# An antibody Fv against Neisseria meningitidis PriB

The target was the replication restart protein PriB from Neisseria meningitidis serogroup C: MGFNNLVSLAALIEKVFPIRYTPAGISVLDIILKHESWQKENGQQCFVQLEIPARILGRQAEEWQYRQGVYVHVEGFLAQKSRRSLMPMLRIQNIKEYKG

The starting Fv was: VH: EVQLVESGGGLVQPGGSLRLSCAASGFTFSSFHMNWVRQAPGKGLEWVGEIEKSSNGYTTHYAESVKGRFTISRDDSKNSLYLQMNSLKTEDTAVYYCARLPEVPLSDSEKELESAPWGQGTTVTVSS VL: DIVMTQTPLSLSVTPGQPASISCKSSQSRYASMFDYYLNWVLQKPGQSPQRLIYEADNRYSGVPDRFSGSGSGTDFTLKISRVEAEDVGVYYCMQTASLPTFGQGTKLEIK

All structures and binding outcomes here were computed rather than measured. Numbering is sequential along each chain, not by an antibody scheme.

The site consisted mainly of strands and loops. The heavy chain gathered around PriB Tyr21 and Pro23, with CDR-H2 reaching Glu62, Gln65 and Tyr66. The light chain, chiefly through CDR-L1, covered a hydrophobic patch formed by PriB Phe17, Ile32, Pro53, Met87 and Met89, along with the charged Glu14, Arg20, Asp30 and Lys81. Each trial began from the best design so far, the parent.

## The loops around PriB Arg20 to Pro23 and Tyr66

Trial 1 combined heavy-chain P105V and L113G with light-chain Y36A, and predicted binding was flat. Both heavy-chain positions let go of PriB Pro23. Light-chain Ala36 kept the backbone hydrogen bond to PriB Arg20 but lost the tyrosine's contacts with Lys81 and Met89. Heavy-chain Val104 settled against PriB Tyr21 and Thr22, which may have compensated. The parent stayed.

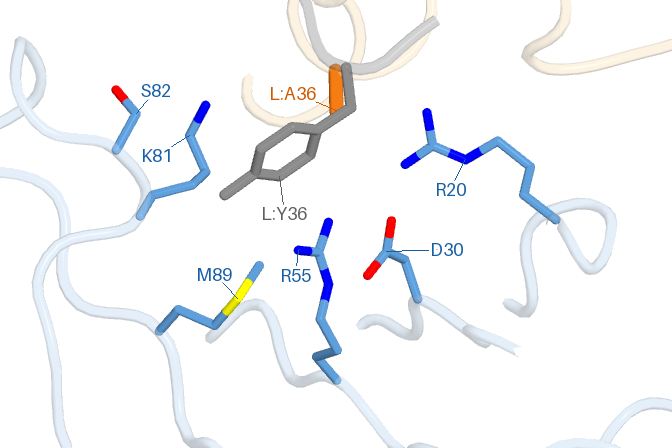
Light-chain Y36A near PriB Arg20, Lys81 and Met89, with the old side chain gray, the new one orange and target residues blue. Only one of the repeated predictions is pictured each time, with dashes for its possible hydrogen bonds; the discussion ignores those that don't recur across predictions.

Trial 2 made heavy-chain H33M, P105H and S109M, and the modeled complex suggested no real change in binding. Met33 still lay against PriB Tyr21, without the histidine's hydrogen bond to it or its packing on Ile19. His105 preserved the contact with PriB Pro23, and Met109 only grazed the target. None was kept.

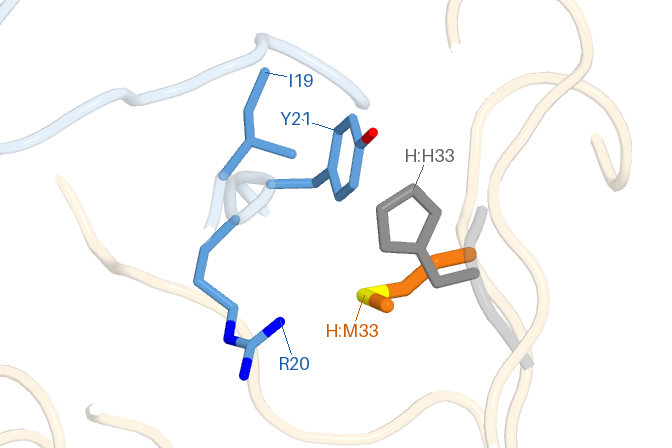
Heavy-chain H33M beside PriB Ile19, Arg20 and Tyr21.

In trial 3, heavy-chain E52K was predicted to strengthen the interface. Glu52 had hydrogen-bonded to PriB Tyr66, whereas the lysine found no lasting partner, so its own contacts did not explain the gain. Heavy-chain Asn56 acquired a hydrogen bond to PriB Glu62, and a more positive CDR-H2 may have suited that acidic neighbor. This variant became the parent.

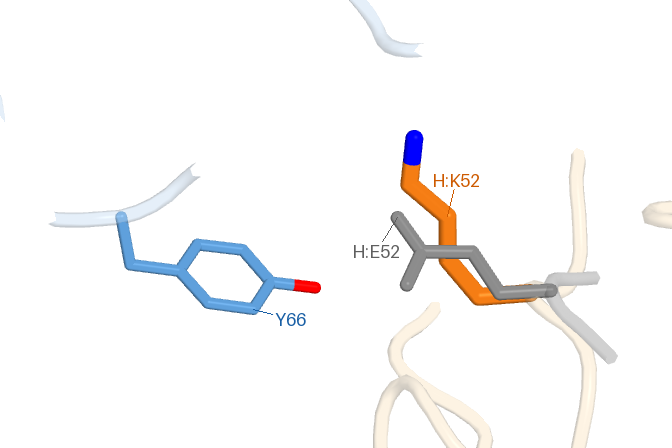
Heavy-chain E52K beside PriB Tyr66.

## The CDR-L1 tyrosines

Trial 4 tested light-chain Y36A alone, and the computed verdict was a loss. The tyrosine had rested against PriB Asp30, Lys81 and Met89 and hydrogen-bonded to the Lys81 backbone. Alanine retained only the main-chain bond to PriB Arg20. The side chain therefore seemed useful, and the accompanying substitutions or the different parent may have masked its removal in trial 1.

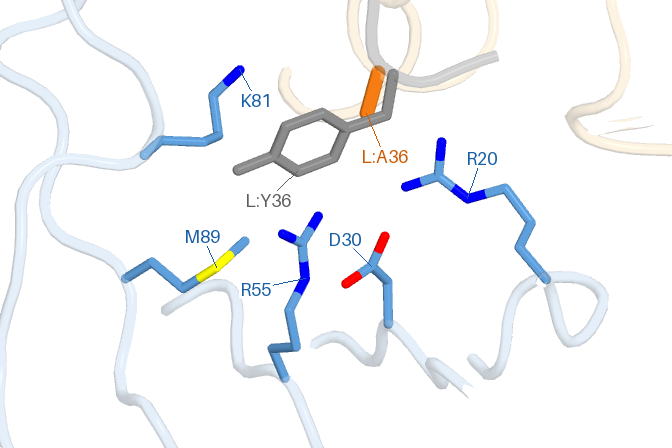
Light-chain Y36A among PriB Arg20, Asp30, Lys81 and Met89.

Next to the parent, the light-chain Y37N variant of trial 5 was predicted to bind far worse. Tyr37 had packed against PriB Phe17 and Arg20 and hydrogen-bonded to Asp30. Asparagine offered just a hydrogen bond to Arg20. A small amide was probably a poor replacement for a broad ring that could cover both an aromatic residue and an arginine.

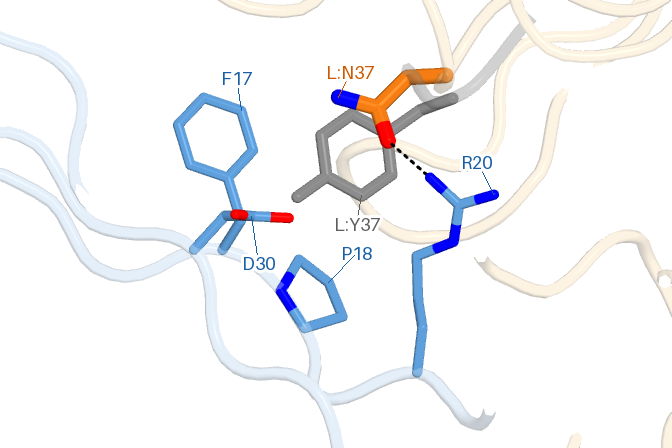
Light-chain Y37N with PriB Phe17, Arg20 and Asp30.

For light-chain Y30V, in trial 6, predicted binding was sharply down. The tyrosine had spanned PriB Glu14, Lys15 and Ile32, with a hydrogen bond to Glu14. Valine touched Lys15 and Phe17, apparently too short to bridge the same surface. Heavy-chain contacts with PriB Tyr21 also slipped, so the damage may have spread. All three tyrosines stayed in the parent.

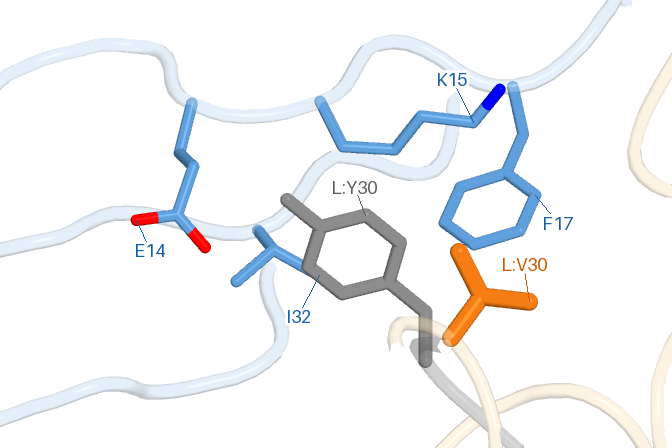
Light-chain Y30V with PriB Glu14, Lys15, Phe17 and Ile32.

## The heavy-chain loops at PriB Tyr21 and Glu62

Trial 7 introduced heavy-chain E103D, L106P and D108E in CDR-H3, and the model suggested looser binding. Leu106 had covered PriB Thr22, Val28 and Leu57, while proline reached only Pro23. Asp103 shifted from PriB Pro23 to Tyr21, bonding to its backbone, and position 108 remained unengaged. Lost leucine packing was a plausible cause, but the salt bridge from heavy-chain Lys53 to PriB Glu62 also disappeared.

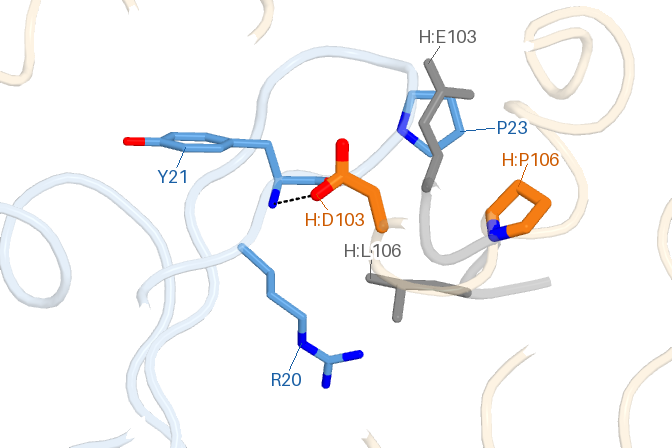
Heavy-chain L106P and E103D near PriB Arg20, Tyr21 and Pro23, with the old binder laid onto the new pose.

In trial 8, heavy-chain K53I and E103L with light-chain S98W probably weakened the modeled interface. Isoleucine gave up the lysine's salt bridge to PriB Glu62 and hydrogen bond to Tyr21. Leu103 spread across PriB Tyr21, Thr22 and Pro23, while Trp98 in CDR-L3 merely brushed the surface. The extra hydrophobic contact may not have repaid the lost polar ones.

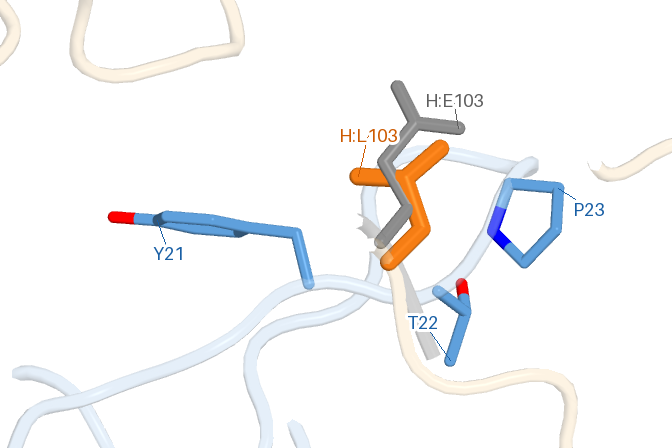
Heavy-chain E103L against PriB Tyr21, Thr22 and Pro23.

Trial 9 joined heavy-chain S55H and E103Y to light-chain S98V, for a large predicted loss. His55 hydrogen-bonded to PriB Glu62, but heavy-chain Lys53 and Asn56 both lost that carboxylate. Tyr103 met PriB Pro23 as the glutamate had, and Val98 remained peripheral. Disruption around Glu62 may have contributed, though no substitution was isolated. Nothing from trials 7 to 9 was retained.

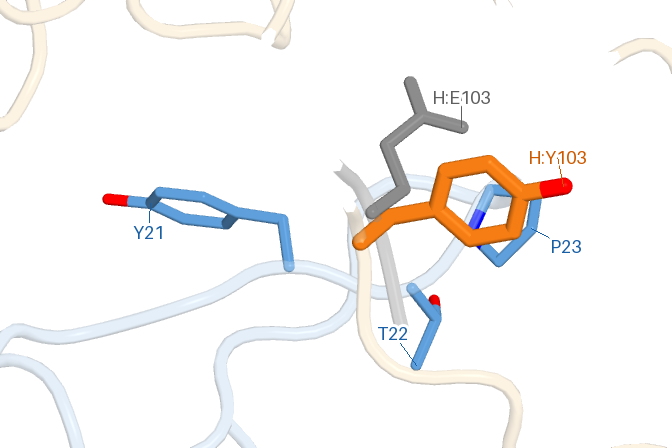
Heavy-chain E103Y near PriB Tyr21, Thr22 and Pro23.

The variant in trial 10, with heavy-chain H33E, E103D and E114Y, was expected to bind better than the parent. Glu33 in CDR-H1 kept PriB Tyr21 but released Ile19, Asp103 traded PriB Pro23 for a glancing touch on Tyr21, and Tyr114 made no stable contact. Elsewhere, heavy-chain Ser55 bonded to PriB Glu62 and heavy-chain Pro102 met PriB Arg20, while other contacts went. This left the gain without a clear explanation. All three substitutions were carried forward.

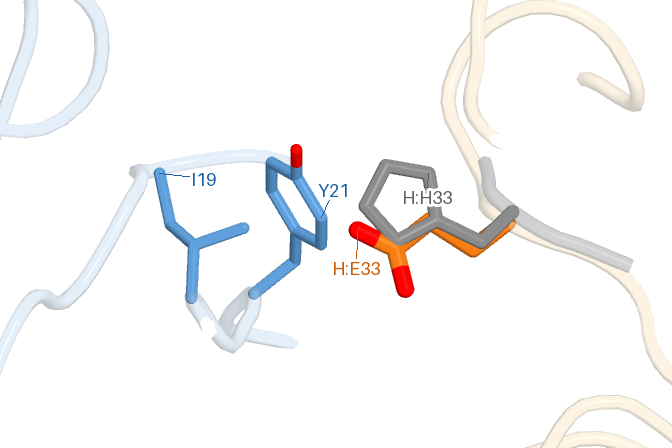
Heavy-chain H33E beside PriB Ile19 and Tyr21.

With heavy-chain E33L, N56T and L113Y in trial 11, predicted binding stayed level. Leu33 recovered the packing on PriB Ile19, Thr56 exchanged a hydrogen bond to PriB Gln65 for contact with Tyr66, and Tyr113 did not engage the target. Position 33 seemed permissive, since histidine, methionine, glutamate and leucine had all reached PriB Tyr21. The parent was unchanged.

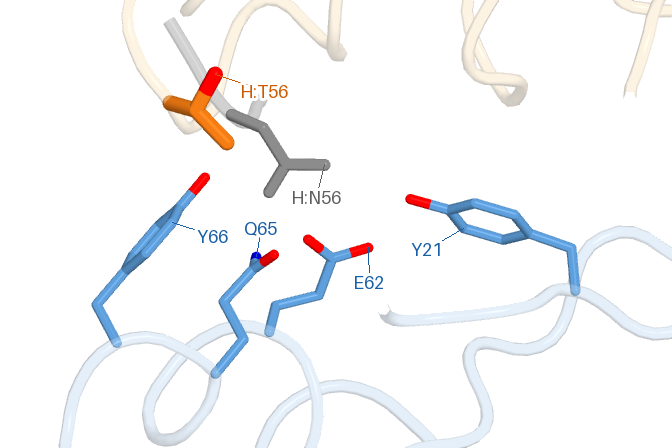
Heavy-chain N56T among PriB Tyr21, Glu62, Gln65 and Tyr66.

## The surface around PriB Asp30 and Lys81

Trial 12 repeated light-chain Y36A on the current parent, and the modeled complex pointed to weaker binding. Alanine again lost the contacts with PriB Lys81 and Met89. Its neighbors loosened too: light-chain Tyr30 and Met33 left PriB Ile32, and light-chain Ser32 lost its backbone bond to PriB Lys81. The tyrosine, which was retained, may have helped seat the whole loop.

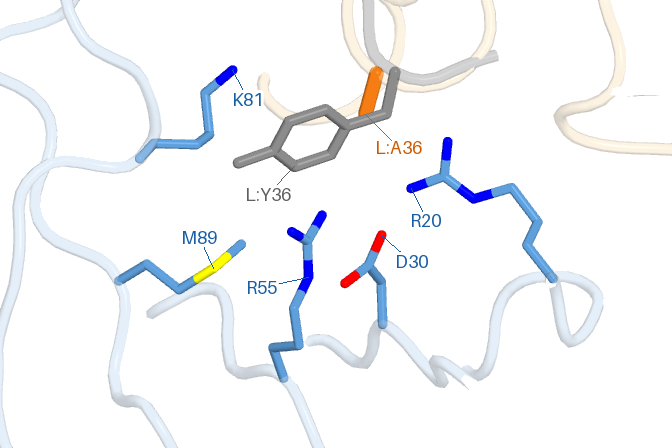
Light-chain Y36A with PriB Arg20, Asp30, Lys81 and Met89.

In trial 13, heavy-chain V104Y and L113Y with light-chain Y37M were predicted to weaken the interface severely. The variant could not be placed reliably on PriB, so its contacts were unknown. In the parent, heavy-chain Val104 had fitted against PriB Arg20 and Val28 and paired its backbone with Tyr21. Crowding there, or removal of the light-chain Tyr37 ring, could have been responsible. The set was dropped.

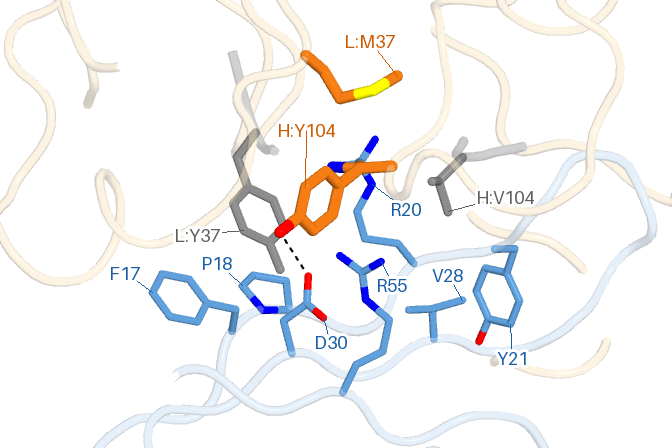
Heavy-chain V104Y and light-chain Y37M with PriB Phe17, Arg20, Tyr21, Val28 and Asp30.

Trial 14 made light-chain S32E, M33R and Y36W, and the computed result was a large loss. Glu32 left PriB Met87 and sat close to the like-charged Glu51. Arg33 bonded to the PriB Glu51 backbone and kept Ile32 and Pro53, but surrendered Phe17, Asp30 and Lys81. Trp36 packed broadly without the tyrosine's bond to the PriB Lys81 backbone. Placing charges on a largely hydrophobic patch was a likely cost, and the parent stood.

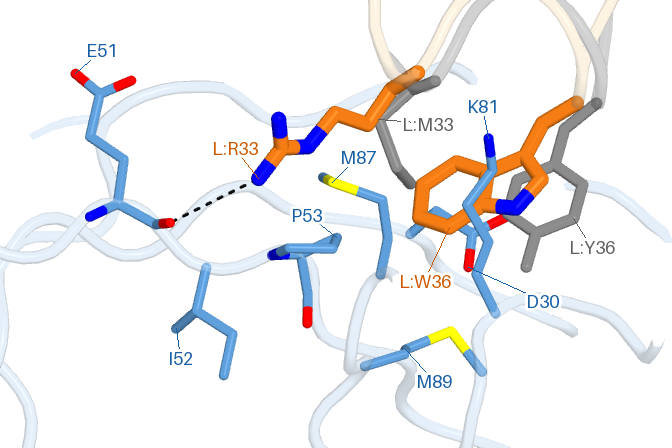
Light-chain M33R and Y36W near PriB Asp30, Glu51, Pro53, Lys81 and Met89.

## PriB Tyr21 and the patch around Phe17 and Ile32

The trial 15 variant, with heavy-chain K53Q and P102Q and light-chain A97M, was predicted to bind about as well as the parent. Gln53 lost the salt bridge to PriB Glu62 but hydrogen-bonded to Tyr21. Gln102 moved from PriB Arg20 to Tyr21, forming a backbone-to-backbone bond, and Met97 touched PriB Phe17 as alanine had. Gains and losses may have canceled, and none of the three was adopted.

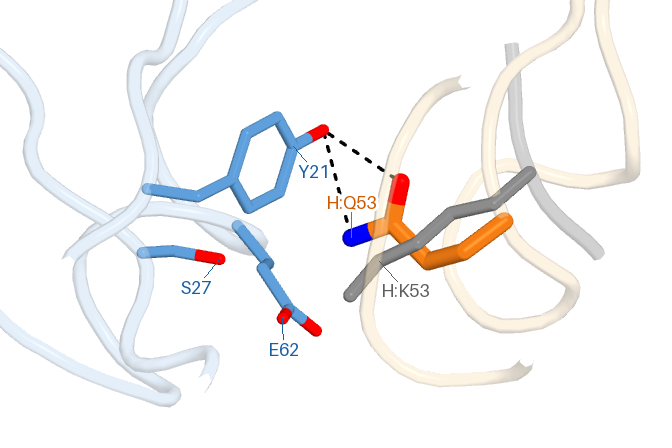
Heavy-chain K53Q with PriB Tyr21, Ser27 and Glu62.

For heavy-chain F32Y with light-chain M33L and Y37F, in trial 16, the prediction was essentially unchanged binding. Heavy-chain Tyr32 gained a hydrogen bond to the PriB Pro23 backbone, and light-chain Leu33 preserved most of the methionine's packing. Phe37 lost the bond to PriB Asp30 but still covered Phe17 and Arg20. Set against the asparagine and methionine variants, this suggested that the ring mattered more than its hydroxyl, although compensation was possible. The parent stayed.

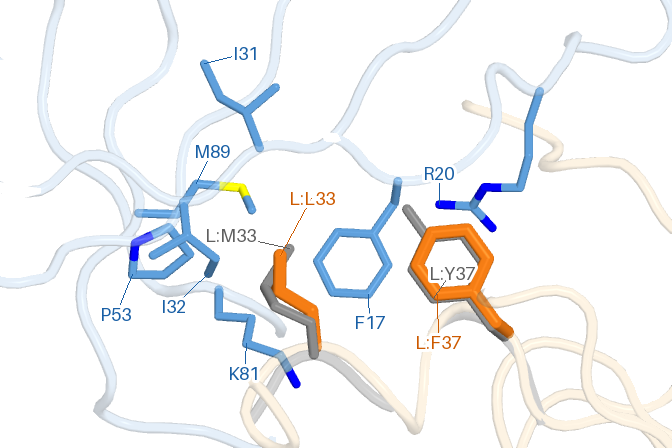
Light-chain M33L and Y37F against PriB Phe17, Arg20, Ile32 and Pro53.

Trial 17 combined heavy-chain S54K and P102Q with light-chain S32F, and the modeled complex suggested tighter binding. Light-chain Phe32 kept the serine's backbone bond to PriB Lys81 and contact with Met87, and extended onto Ile32 and Pro53. Gln102 paired with the PriB Tyr21 backbone while holding Arg20, and position 54 still had no regular partner. Fuller hydrophobic coverage and the added backbone bond could both have helped. All three substitutions were kept.

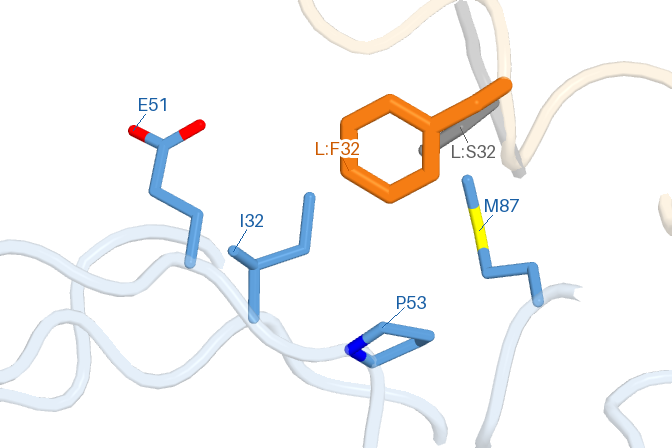
Light-chain S32F among PriB Ile32, Glu51, Pro53 and Met87.

## The whole interface

The best design came from trial 17 and was predicted to bind far better than the start. It carried heavy-chain H33E, E52K, S54K, P102Q, E103D and E114Y, plus light-chain S32F.

Its sequence was: VH: EVQLVESGGGLVQPGGSLRLSCAASGFTFSSFEMNWVRQAPGKGLEWVGEIKKKSNGYTTHYAESVKGRFTISRDDSKNSLYLQMNSLKTEDTAVYYCARLQDVPLSDSEKELYSAPWGQGTTVTVSS VL: DIVMTQTPLSLSVTPGQPASISCKSSQSRYAFMFDYYLNWVLQKPGQSPQRLIYEADNRYSGVPDRFSGSGSGTDFTLKISRVEAEDVGVYYCMQTASLPTFGQGTKLEIK

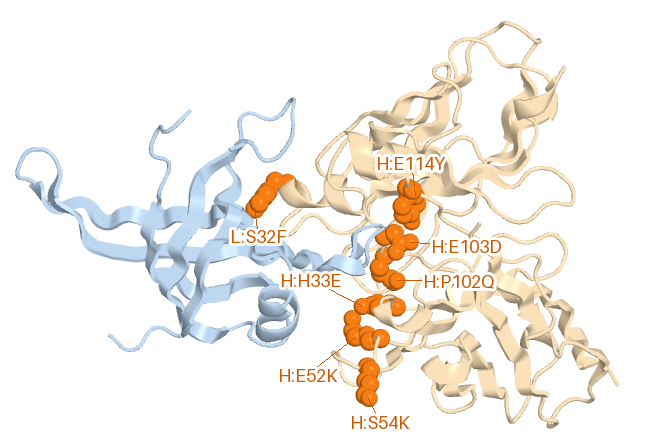
The final complex, with PriB pale blue, the Fv pale orange and side chains that differ from the start as orange spheres.

The predictions favored an aromatic, hydrophobic CDR-L1. The best-supported light-chain positions were Tyr30 across PriB Glu14, Lys15 and Ile32, Tyr36 against PriB Lys81 and Met89, and an aromatic ring at 37 over PriB Phe17 and Arg20. With less certainty, the patch at PriB Ile32 and Pro53 suited phenylalanine at light-chain 32 and methionine or leucine at 33.

On the heavy chain, they favored lysine over glutamate at 52. The best model also paired the backbones of heavy-chain Gln102 and Val104 with PriB Tyr21, laid Leu106 on PriB Val28 and Leu57, and offered PriB Glu62 hydrogen-bond donors from CDR-H2. Heavy-chain positions 33 and 105 appeared tolerant.

The changes to avoid were shrinking the CDR-L1 tyrosines to small side chains and, judging only from combined substitutions, charges at light-chain 32 and 33, a bulky ring at heavy-chain 104 and proline at heavy-chain 106.